Designing a minibinder against ribosomal RNA large subunit methyltransferase H

The binder covers a patch of bacterial ribosomal RNA large subunit methyltransferase H where strands, loops and two helices meet. The surface mixes hydrophobic side chains with polar groups, and has positively charged residues at its edges. All structures here are computer models, and every effect on binding is predicted from them, not measured.

Target sequence: MKIKIISVGKAKNKHIIHMSNDYKNRIKHYTKLEEVVLKSGTNQFENEKILAHLKNDTGLVFALSEDGLSFGSNDFAKMISRVTDQISFIIGGPEGIGSEVKENCNQVIALSSMTFTHEMAQLFLLEQIYRAFTILQNKKYHK

Starting binder, 63 residues: MTDLEKAAKEILKNRPNKQVMPFGQLRFYFTVDDKYEKVRKKYSKKEIEDVIAKAADEYEKSQ

Backbone model:
Amino acid sequence: MKIKIISVGKAKNKHIIHMSNDYKNRIKHYTKLEEVVLKSGTNQFENEKILAHLKNDTGLVFALSEDGLSFGSNDFAKMISRVTDQISFIIGGPEGIGSEVKENCNQVIALSSMTFTHEMAQLFLLEQIYRAFTILQNKKYHK
Amino acid sequence: MTDLEKAAKEILKNRPNKQVMPFGQLRFYFTVDDKYEKVRKKYSKKEIEDVIAKAADEYEKSQ
């Protein structure tokens, strides 16, 4: 199993970067983790770059957007456990993920109905991925 | 009509989010949704993929 995270723009807050790196290191004990950071730009430029990357993606692809399907942590863990090959998560830039990108995904999912910055969304996604593996291994992290 | 073909039509009819194209969304539900666990166990991967392609095409033509 491999998890890929495709994001637009670099994180800038050093505290968020540090916390994100901690979760990435924890996740790597359970699975391969690949990161793809695309350059920011106009919404059109960003969507075109995301689409170009997806052309060669063979995995199950999820777009993160507040208008997507919501999951509880147990259901999120179960979803991850069902995929044997690759899962790809897309985090858009400030203007979000365009409809042409969403159409080419397998699902649109929401971490919350609230809106987050891209670097906070990445941090929360990483925490939820780590939590999912702790659930699957019956660890006490998830209560 | 097989229960696999029925499941594919039901998914596309009742899906809560229509932002995703039918082909990709059928693959999502048949891969990860517990509701279709019996279907996953009863049919081969090829049979499921063939039905996904057919059902997606028929749905798009009916729109």

At the start, the binder's loop residues P16, Q19, V20 and M21 lie along the target's L69 and its stretch from K102 to V108. The binder's helix 2 crosses the target's L60, F62, M79, N106 and Q107, while helix 3 faces the target's K78 and R82. Each round mutates the best design so far and is compared with it. Mutations always refer to the binder.

Round 1. What happens with Q19N+F28M, in the loop and helix 2?

Result: The variant is predicted to bind much more weakly and is discarded. Q19 hydrogen-bonds to the target's K102 and touches V108, while F28 rests against the target's F62, N106 and Q107. The variant cannot be placed reliably, so its contacts are unknown. Either the shorter amide or the loss of the aromatic ring could be responsible.

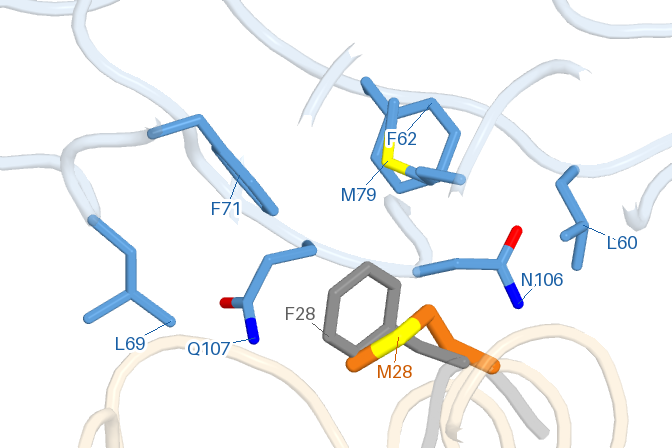
F28M is shown near the target's F62, N106 and Q107, with the old side chain gray, the new one orange and target residues blue. Here and below, any dashes link polar atoms that lie close in one sampled model; the discussion ignores those that don't recur across predictions.

Round 2. How does R27S+E37K, in helices 2 and 3, fare?

Result: Predicted binding is far weaker, and the starting design stays. R27 lies against the target's L60, and E37 forms a salt bridge with the target's R82. No dependable model of the variant emerges. Serine has little reach and lysine could repel R82, but their effects cannot be separated.

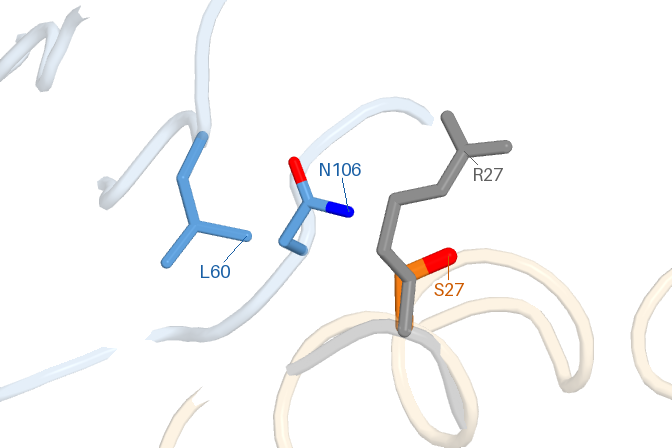
R27S is shown with the target's L60 and N106.

Round 3. What does E37Q+R40Q do in helix 3?

Result: Predicted binding is about the same, and the pair is not kept. Q37 replaces the salt bridge to the target's R82 with a hydrogen bond and packing. Q40 removes a positive charge near R82 and makes no lasting contact, while the binder's V32 loses touch with R82. Giving up an attraction and a repulsion together may roughly cancel out.

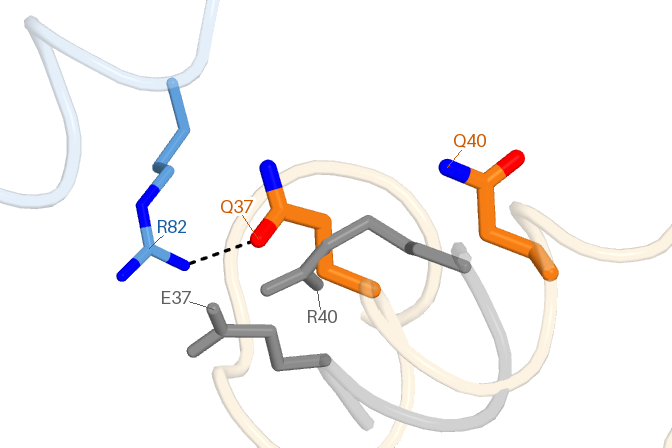
E37Q+R40Q is shown with the target's R82.

Round 4. What follows from V20I+E37D, in the loop and helix 3?

Result: This variant is predicted to bind more tightly and becomes the best design so far. I20 keeps valine's contacts with the target's N106 and Q107 and also reaches V108, while D37 preserves the salt bridge to R82. The binder's Q25 gains a hydrogen bond to the N106 backbone, though Q19 loses its hydrogen bond to K102 and its contact with V108. Extra hydrophobic packing is a plausible benefit, but neither mutation is tested alone.

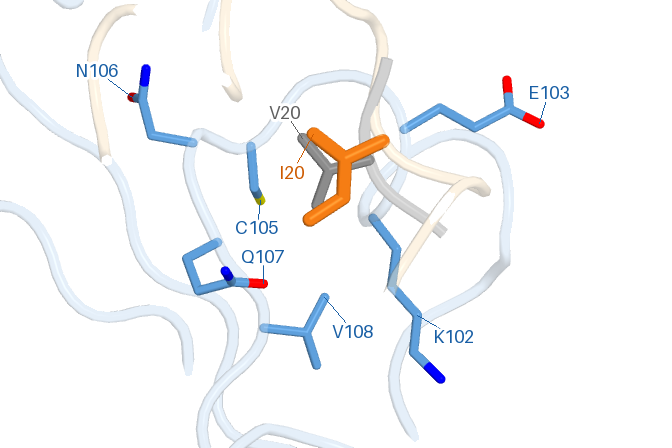
V20I is shown with the target's N106, Q107 and V108.

Round 5. How does Q19N+V32S, in the loop and helix 2, compare?

Result: It is predicted to bind much more weakly and is dropped. Beforehand, Q19 touches the target's K102 and V32 sits against the target's M79. The variant's position is too uncertain to read contacts from. A small polar serine may suit M79 poorly, although Q19N could also contribute.

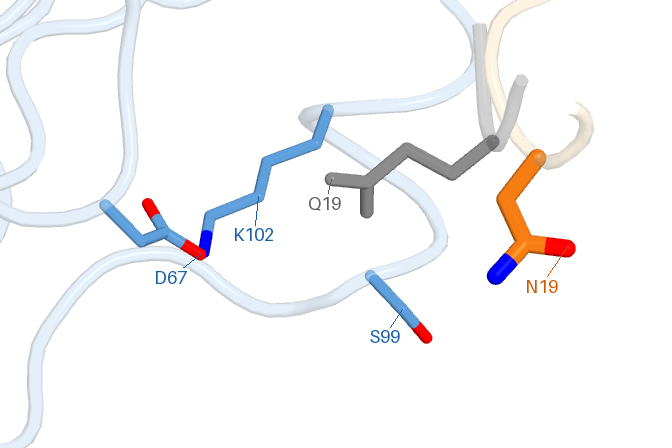
Q19N, with the variant laid onto the earlier design's pose, is shown near the target's D67, S99 and K102.

Round 6. What is the effect of F28L in helix 2?

Result: Much weaker binding is predicted, so F28 stays. Leucine still meets the target's F62, N106 and Q107, and the only contact lost is between the binder's M21 and the target's N104. That hardly explains so large a drop. A broad, flat ring probably fills this site better than a smaller branched side chain.

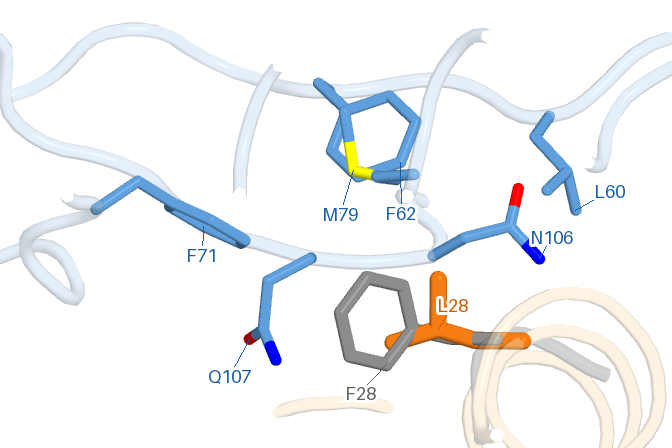
F28L is shown with the target's F62, N106 and Q107.

Round 7. What comes of P16F+R27S, in the loop and helix 2?

Result: The pair is predicted to bind far more weakly and is set aside. F16 gives up proline's contact with the target's L69, and S27 leaves L60, only grazing N106. The binder's Q19 trades packing on K102 for hydrogen bonds to K102 and E103, and F28 reaches L69. However, the M21 contact with N104 and the Q25 bond to the N106 backbone disappear. Losing proline's stiffness, arginine's reach or both may unsettle the fit.

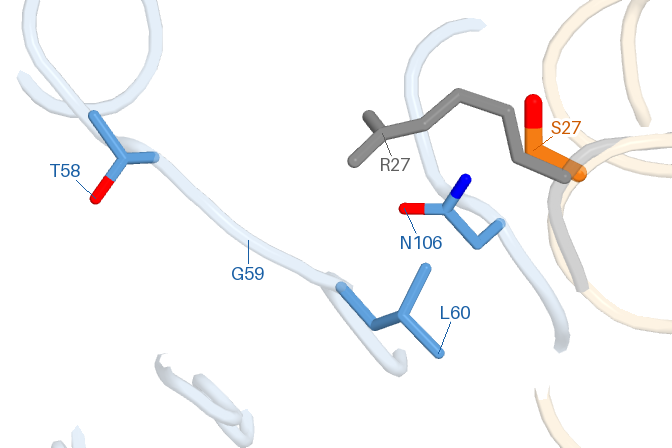
R27S is shown with the target's T58, G59, L60 and N106.

Round 8. How does Q19Y+I20M behave in the loop?

Result: Predicted binding weakens greatly, and neither mutation is kept. Y19 adds the target's E103 to the existing K102 contact. M20 retains Q107 and V108 but exchanges N106 for C105, and the neighbouring binder residue M21 stops packing against E103 and N104. The two longer side chains may push the loop out of its close fit.

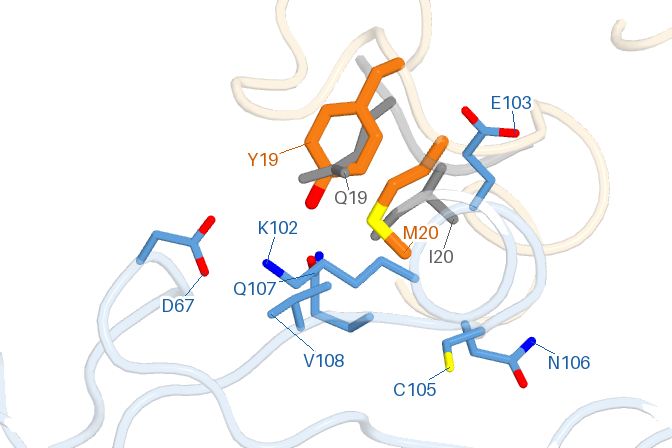
Q19Y+I20M is shown with the target's K102, E103 and C105 through V108.

Round 9. What does R27N do in helix 2?

Result: The variant is predicted to bind more weakly, so R27 remains. Arginine lies against the target's L60, whereas asparagine only brushes L60 and N106. This single mutation suggests that arginine's long hydrocarbon stem provides useful packing, which fits the two earlier serine variants.

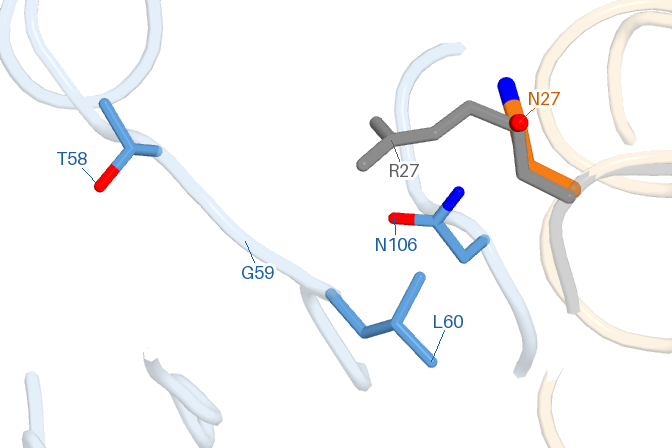
R27N is shown with the target's T58, G59, L60 and N106.

Round 10. What happens with G24S in helix 2?

Result: Binding is predicted to be much weaker, and glycine stays. S24 keeps the hydrogen bond from its backbone to the target's N106, but the binder's Q25 loses its bond to the N106 backbone. The helix may approach so closely here that even a small side chain disturbs it.

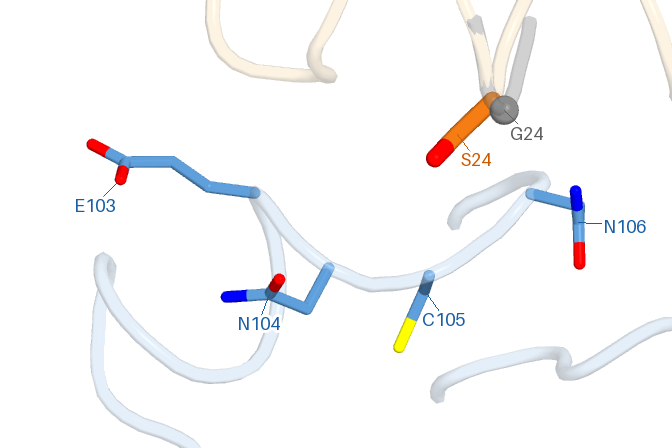
G24S is shown with the target's E103, N104, C105 and N106.

Round 11. What is the effect of M21K in the loop?

Result: Tighter binding is predicted, and K21 joins I20 and D37 in the best design so far. Lysine preserves methionine's packing and backbone-to-backbone hydrogen bond with the target's E103. It also hydrogen-bonds to N104, which methionine only touches. A long stem with a positive, hydrogen-bonding tip seems to suit this polar, acidic spot.

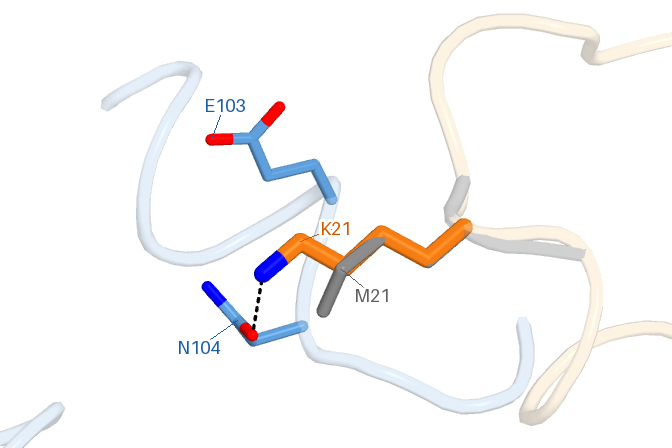
M21K is shown with the target's E103 and N104.

Round 12. How does F28S+D33L, in helix 2 and the loop after it, fare?

Result: It is predicted to bind far more weakly and is discarded. The pair removes the ring that meets the target's F62, N106 and Q107, along with an aspartate that just skims R82. No trustworthy placement is found. Losing the ring is the likelier cause, given F28L, but D33L may add to it.

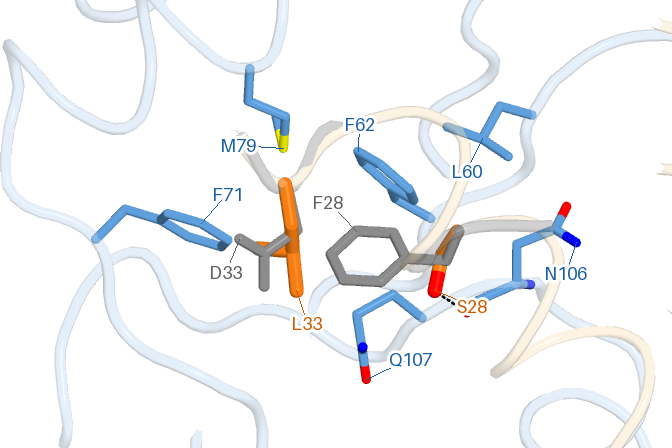
F28S+D33L is shown in close-up near the target's F62, M79, N106 and Q107.

Round 13. What follows from I20V+F28K, in the loop and helix 2?

Result: Predicted binding is again much weaker, and the pair is dropped. Position 20 returns to valine, which earlier fell short of the target's V108, and lysine replaces the ring beside the target's F62. The new contacts cannot be modelled with confidence. Burying a charge in this largely hydrophobic site would probably be costly.

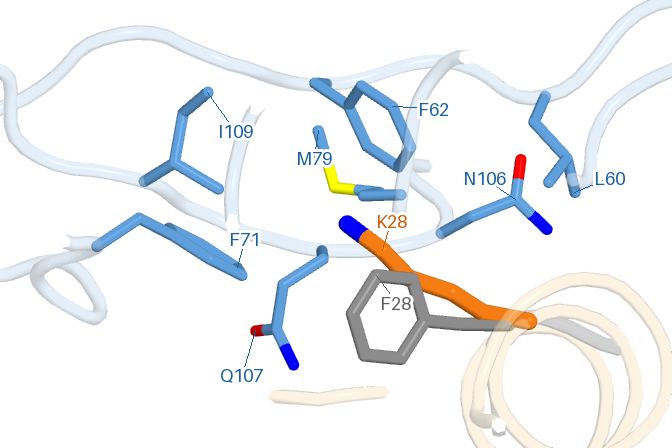
F28K, with the variant laid onto the earlier design's pose, is shown near the target's L60, F62, N106 and Q107.

Round 14. What does F28S do alone?

Result: This variant is predicted to bind much more weakly, so F28 is retained. Serine touches the target's N106 but loses F62 and Q107. Elsewhere, the binder's Q25 loses its bond to the N106 backbone, R27 leaves L60, and D34 loses its salt bridge to K78. The ring appears to seat the surrounding interface as well as fill its own site.

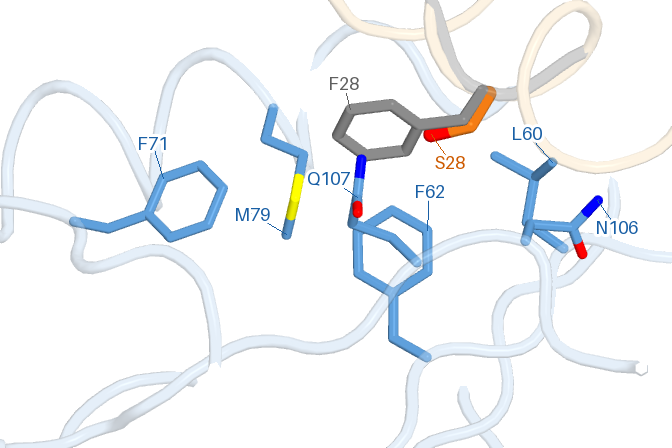
F28S is shown with the target's L60, F62, N106 and Q107.

Round 15. How does N17F+D34Q, in the loop and helix 3, compare?

Result: Weaker binding is predicted, and neither mutation carries forward. N17 only grazes the target's Q107 and V108, whereas F17 lies against G68, L69 and Q107. Neutral Q34 loses the salt bridge to K78 and merely brushes R82. The binder's F28 gains L69 as P16 loses it, R27 leaves L60, and the Q25 bond to N106 breaks. The new packing apparently does not repay these losses.

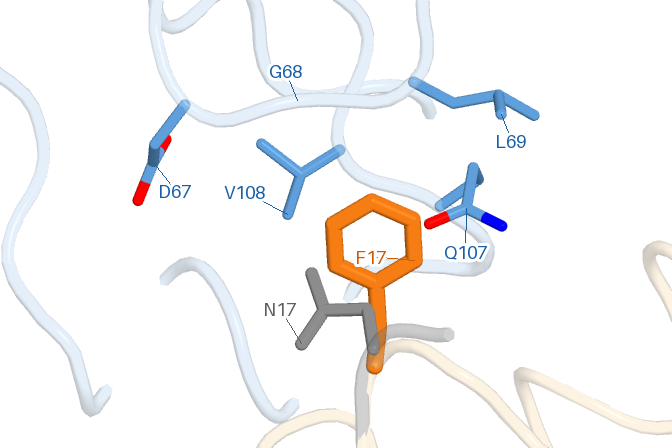
N17F is shown with the target's G68, L69, Q107 and V108.

Round 16. What happens with V32I in helix 2?

Result: The variant is predicted to bind more weakly, so V32 stays. Isoleucine keeps the target's M79, adds L60 and hydrogen-bonds to R82 through its backbone. The binder's D34 gains a salt bridge to R82 and F28 reaches L69, but P16 loses L69 and Q25 loses its bond to N106. The extra bulk may shift the binder, gaining contacts at the expense of overall fit.

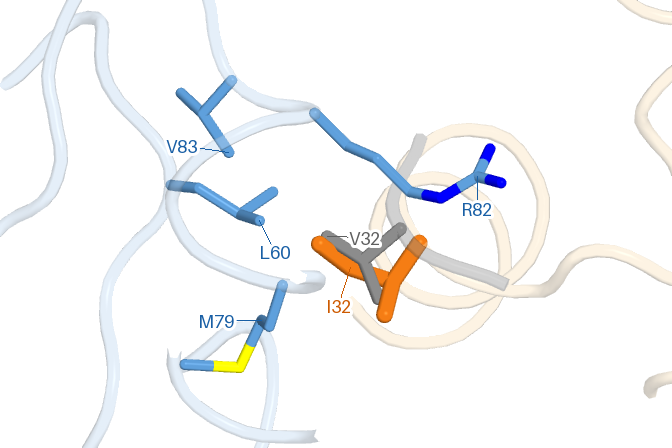
V32I is shown with the target's L60, M79, R82 and V83.

Round 17. What comes of F28S+D34W, in helices 2 and 3?

Result: Far weaker binding is predicted, and the pair is not kept. S28 touches the target's F62 and N106 and hydrogen-bonds to the N106 backbone, but loses Q107. W34 rests against K78 in place of a salt bridge, and the binder's Q25 again loses its bond to N106. F28S alone already causes a large predicted drop, so tryptophan's own effect is unclear.

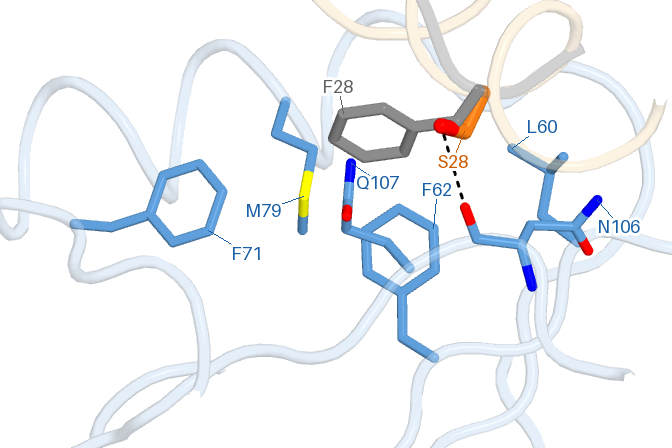
F28S is shown with the target's F62, N106 and Q107.

Round 18. What is the effect of V39L in helix 3?

Result: Predicted binding is essentially unchanged, and V39 stays. Neither side chain makes a lasting contact with the target, which probably explains the tolerance. The binder's D34 gains a salt bridge to the target's R82 without an evident benefit.

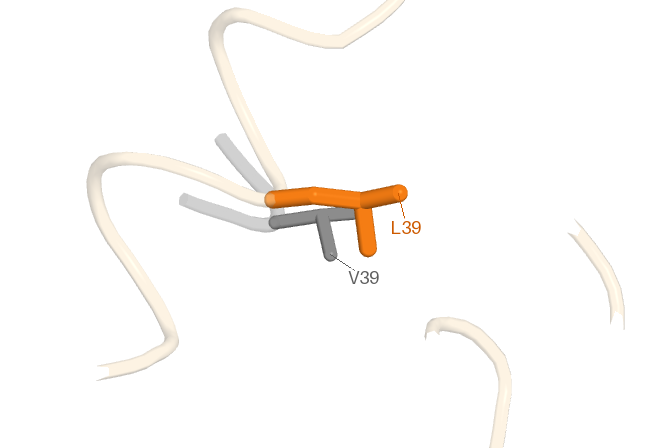
V39L is shown with no target residue close enough to be drawn.

Round 19. How does Q19G+R40K, in the loop and helix 3, fare?

Result: The pair is predicted to bind more tightly and is kept. G19 gives up the contact with the target's K102 and only skims E103, while K40 still places a positive charge near R82. The binder's R27 gains hydrogen bonds to the backbone of the target's T58 and G59. Glycine may let the loop settle in a way that asparagine and tyrosine do not, but neither mutation can be credited separately.

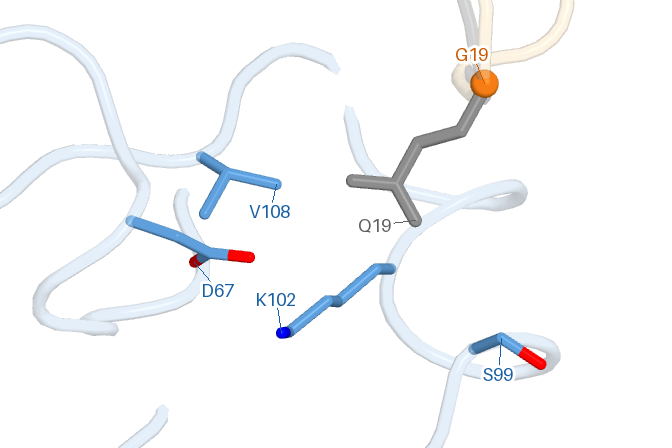
Q19G is shown with the target's D67, S99, K102 and V108.

This is the best design overall. It carries Q19G+V20I+M21K+E37D+R40K, has a confidently modelled interface, and is predicted to bind much more tightly than the starting binder.

Final sequence: MTDLEKAAKEILKNRPNKGIKPFGQLRFYFTVDDKYDKVKKKYSKKEIEDVIAKAADEYEKSQ

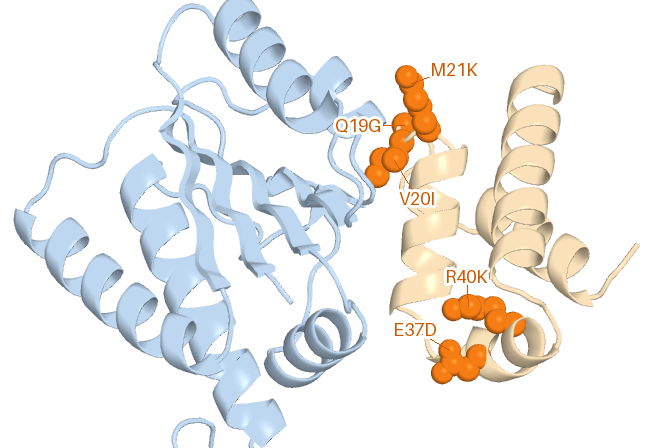
The whole final complex is shown with the target pale blue, the binder pale orange and the side chains that differ from the start as orange spheres.

What does this target want from a binder? The predictions favor a closely seated helix 2, with phenylalanine at position 28 against the target's F62, N106 and Q107, and glycine at 24 beside N106. They favor a long arginine at 27, reaching L60 and the T58 and G59 backbone, and a compact valine at 32 against M79. The hydrogen bond from the binder's Q25 to the N106 backbone also seems worth preserving, since many variants with weaker predicted binding lose it.

In the loop, the predictions favor lysine at 21 beside the target's E103 and N104. Proline at 16 against L69, glycine at 19 and isoleucine at 20 against Q107 and V108 are supported only by paired mutations. The same holds for aspartate at 37 opposite R82, where a neutral residue is tolerated when position 40 also loses its charge. The predictions argue against replacing the ring at 28, shortening 27 or enlarging 24 or 32, and against adding contacts that displace those already holding the binder in place.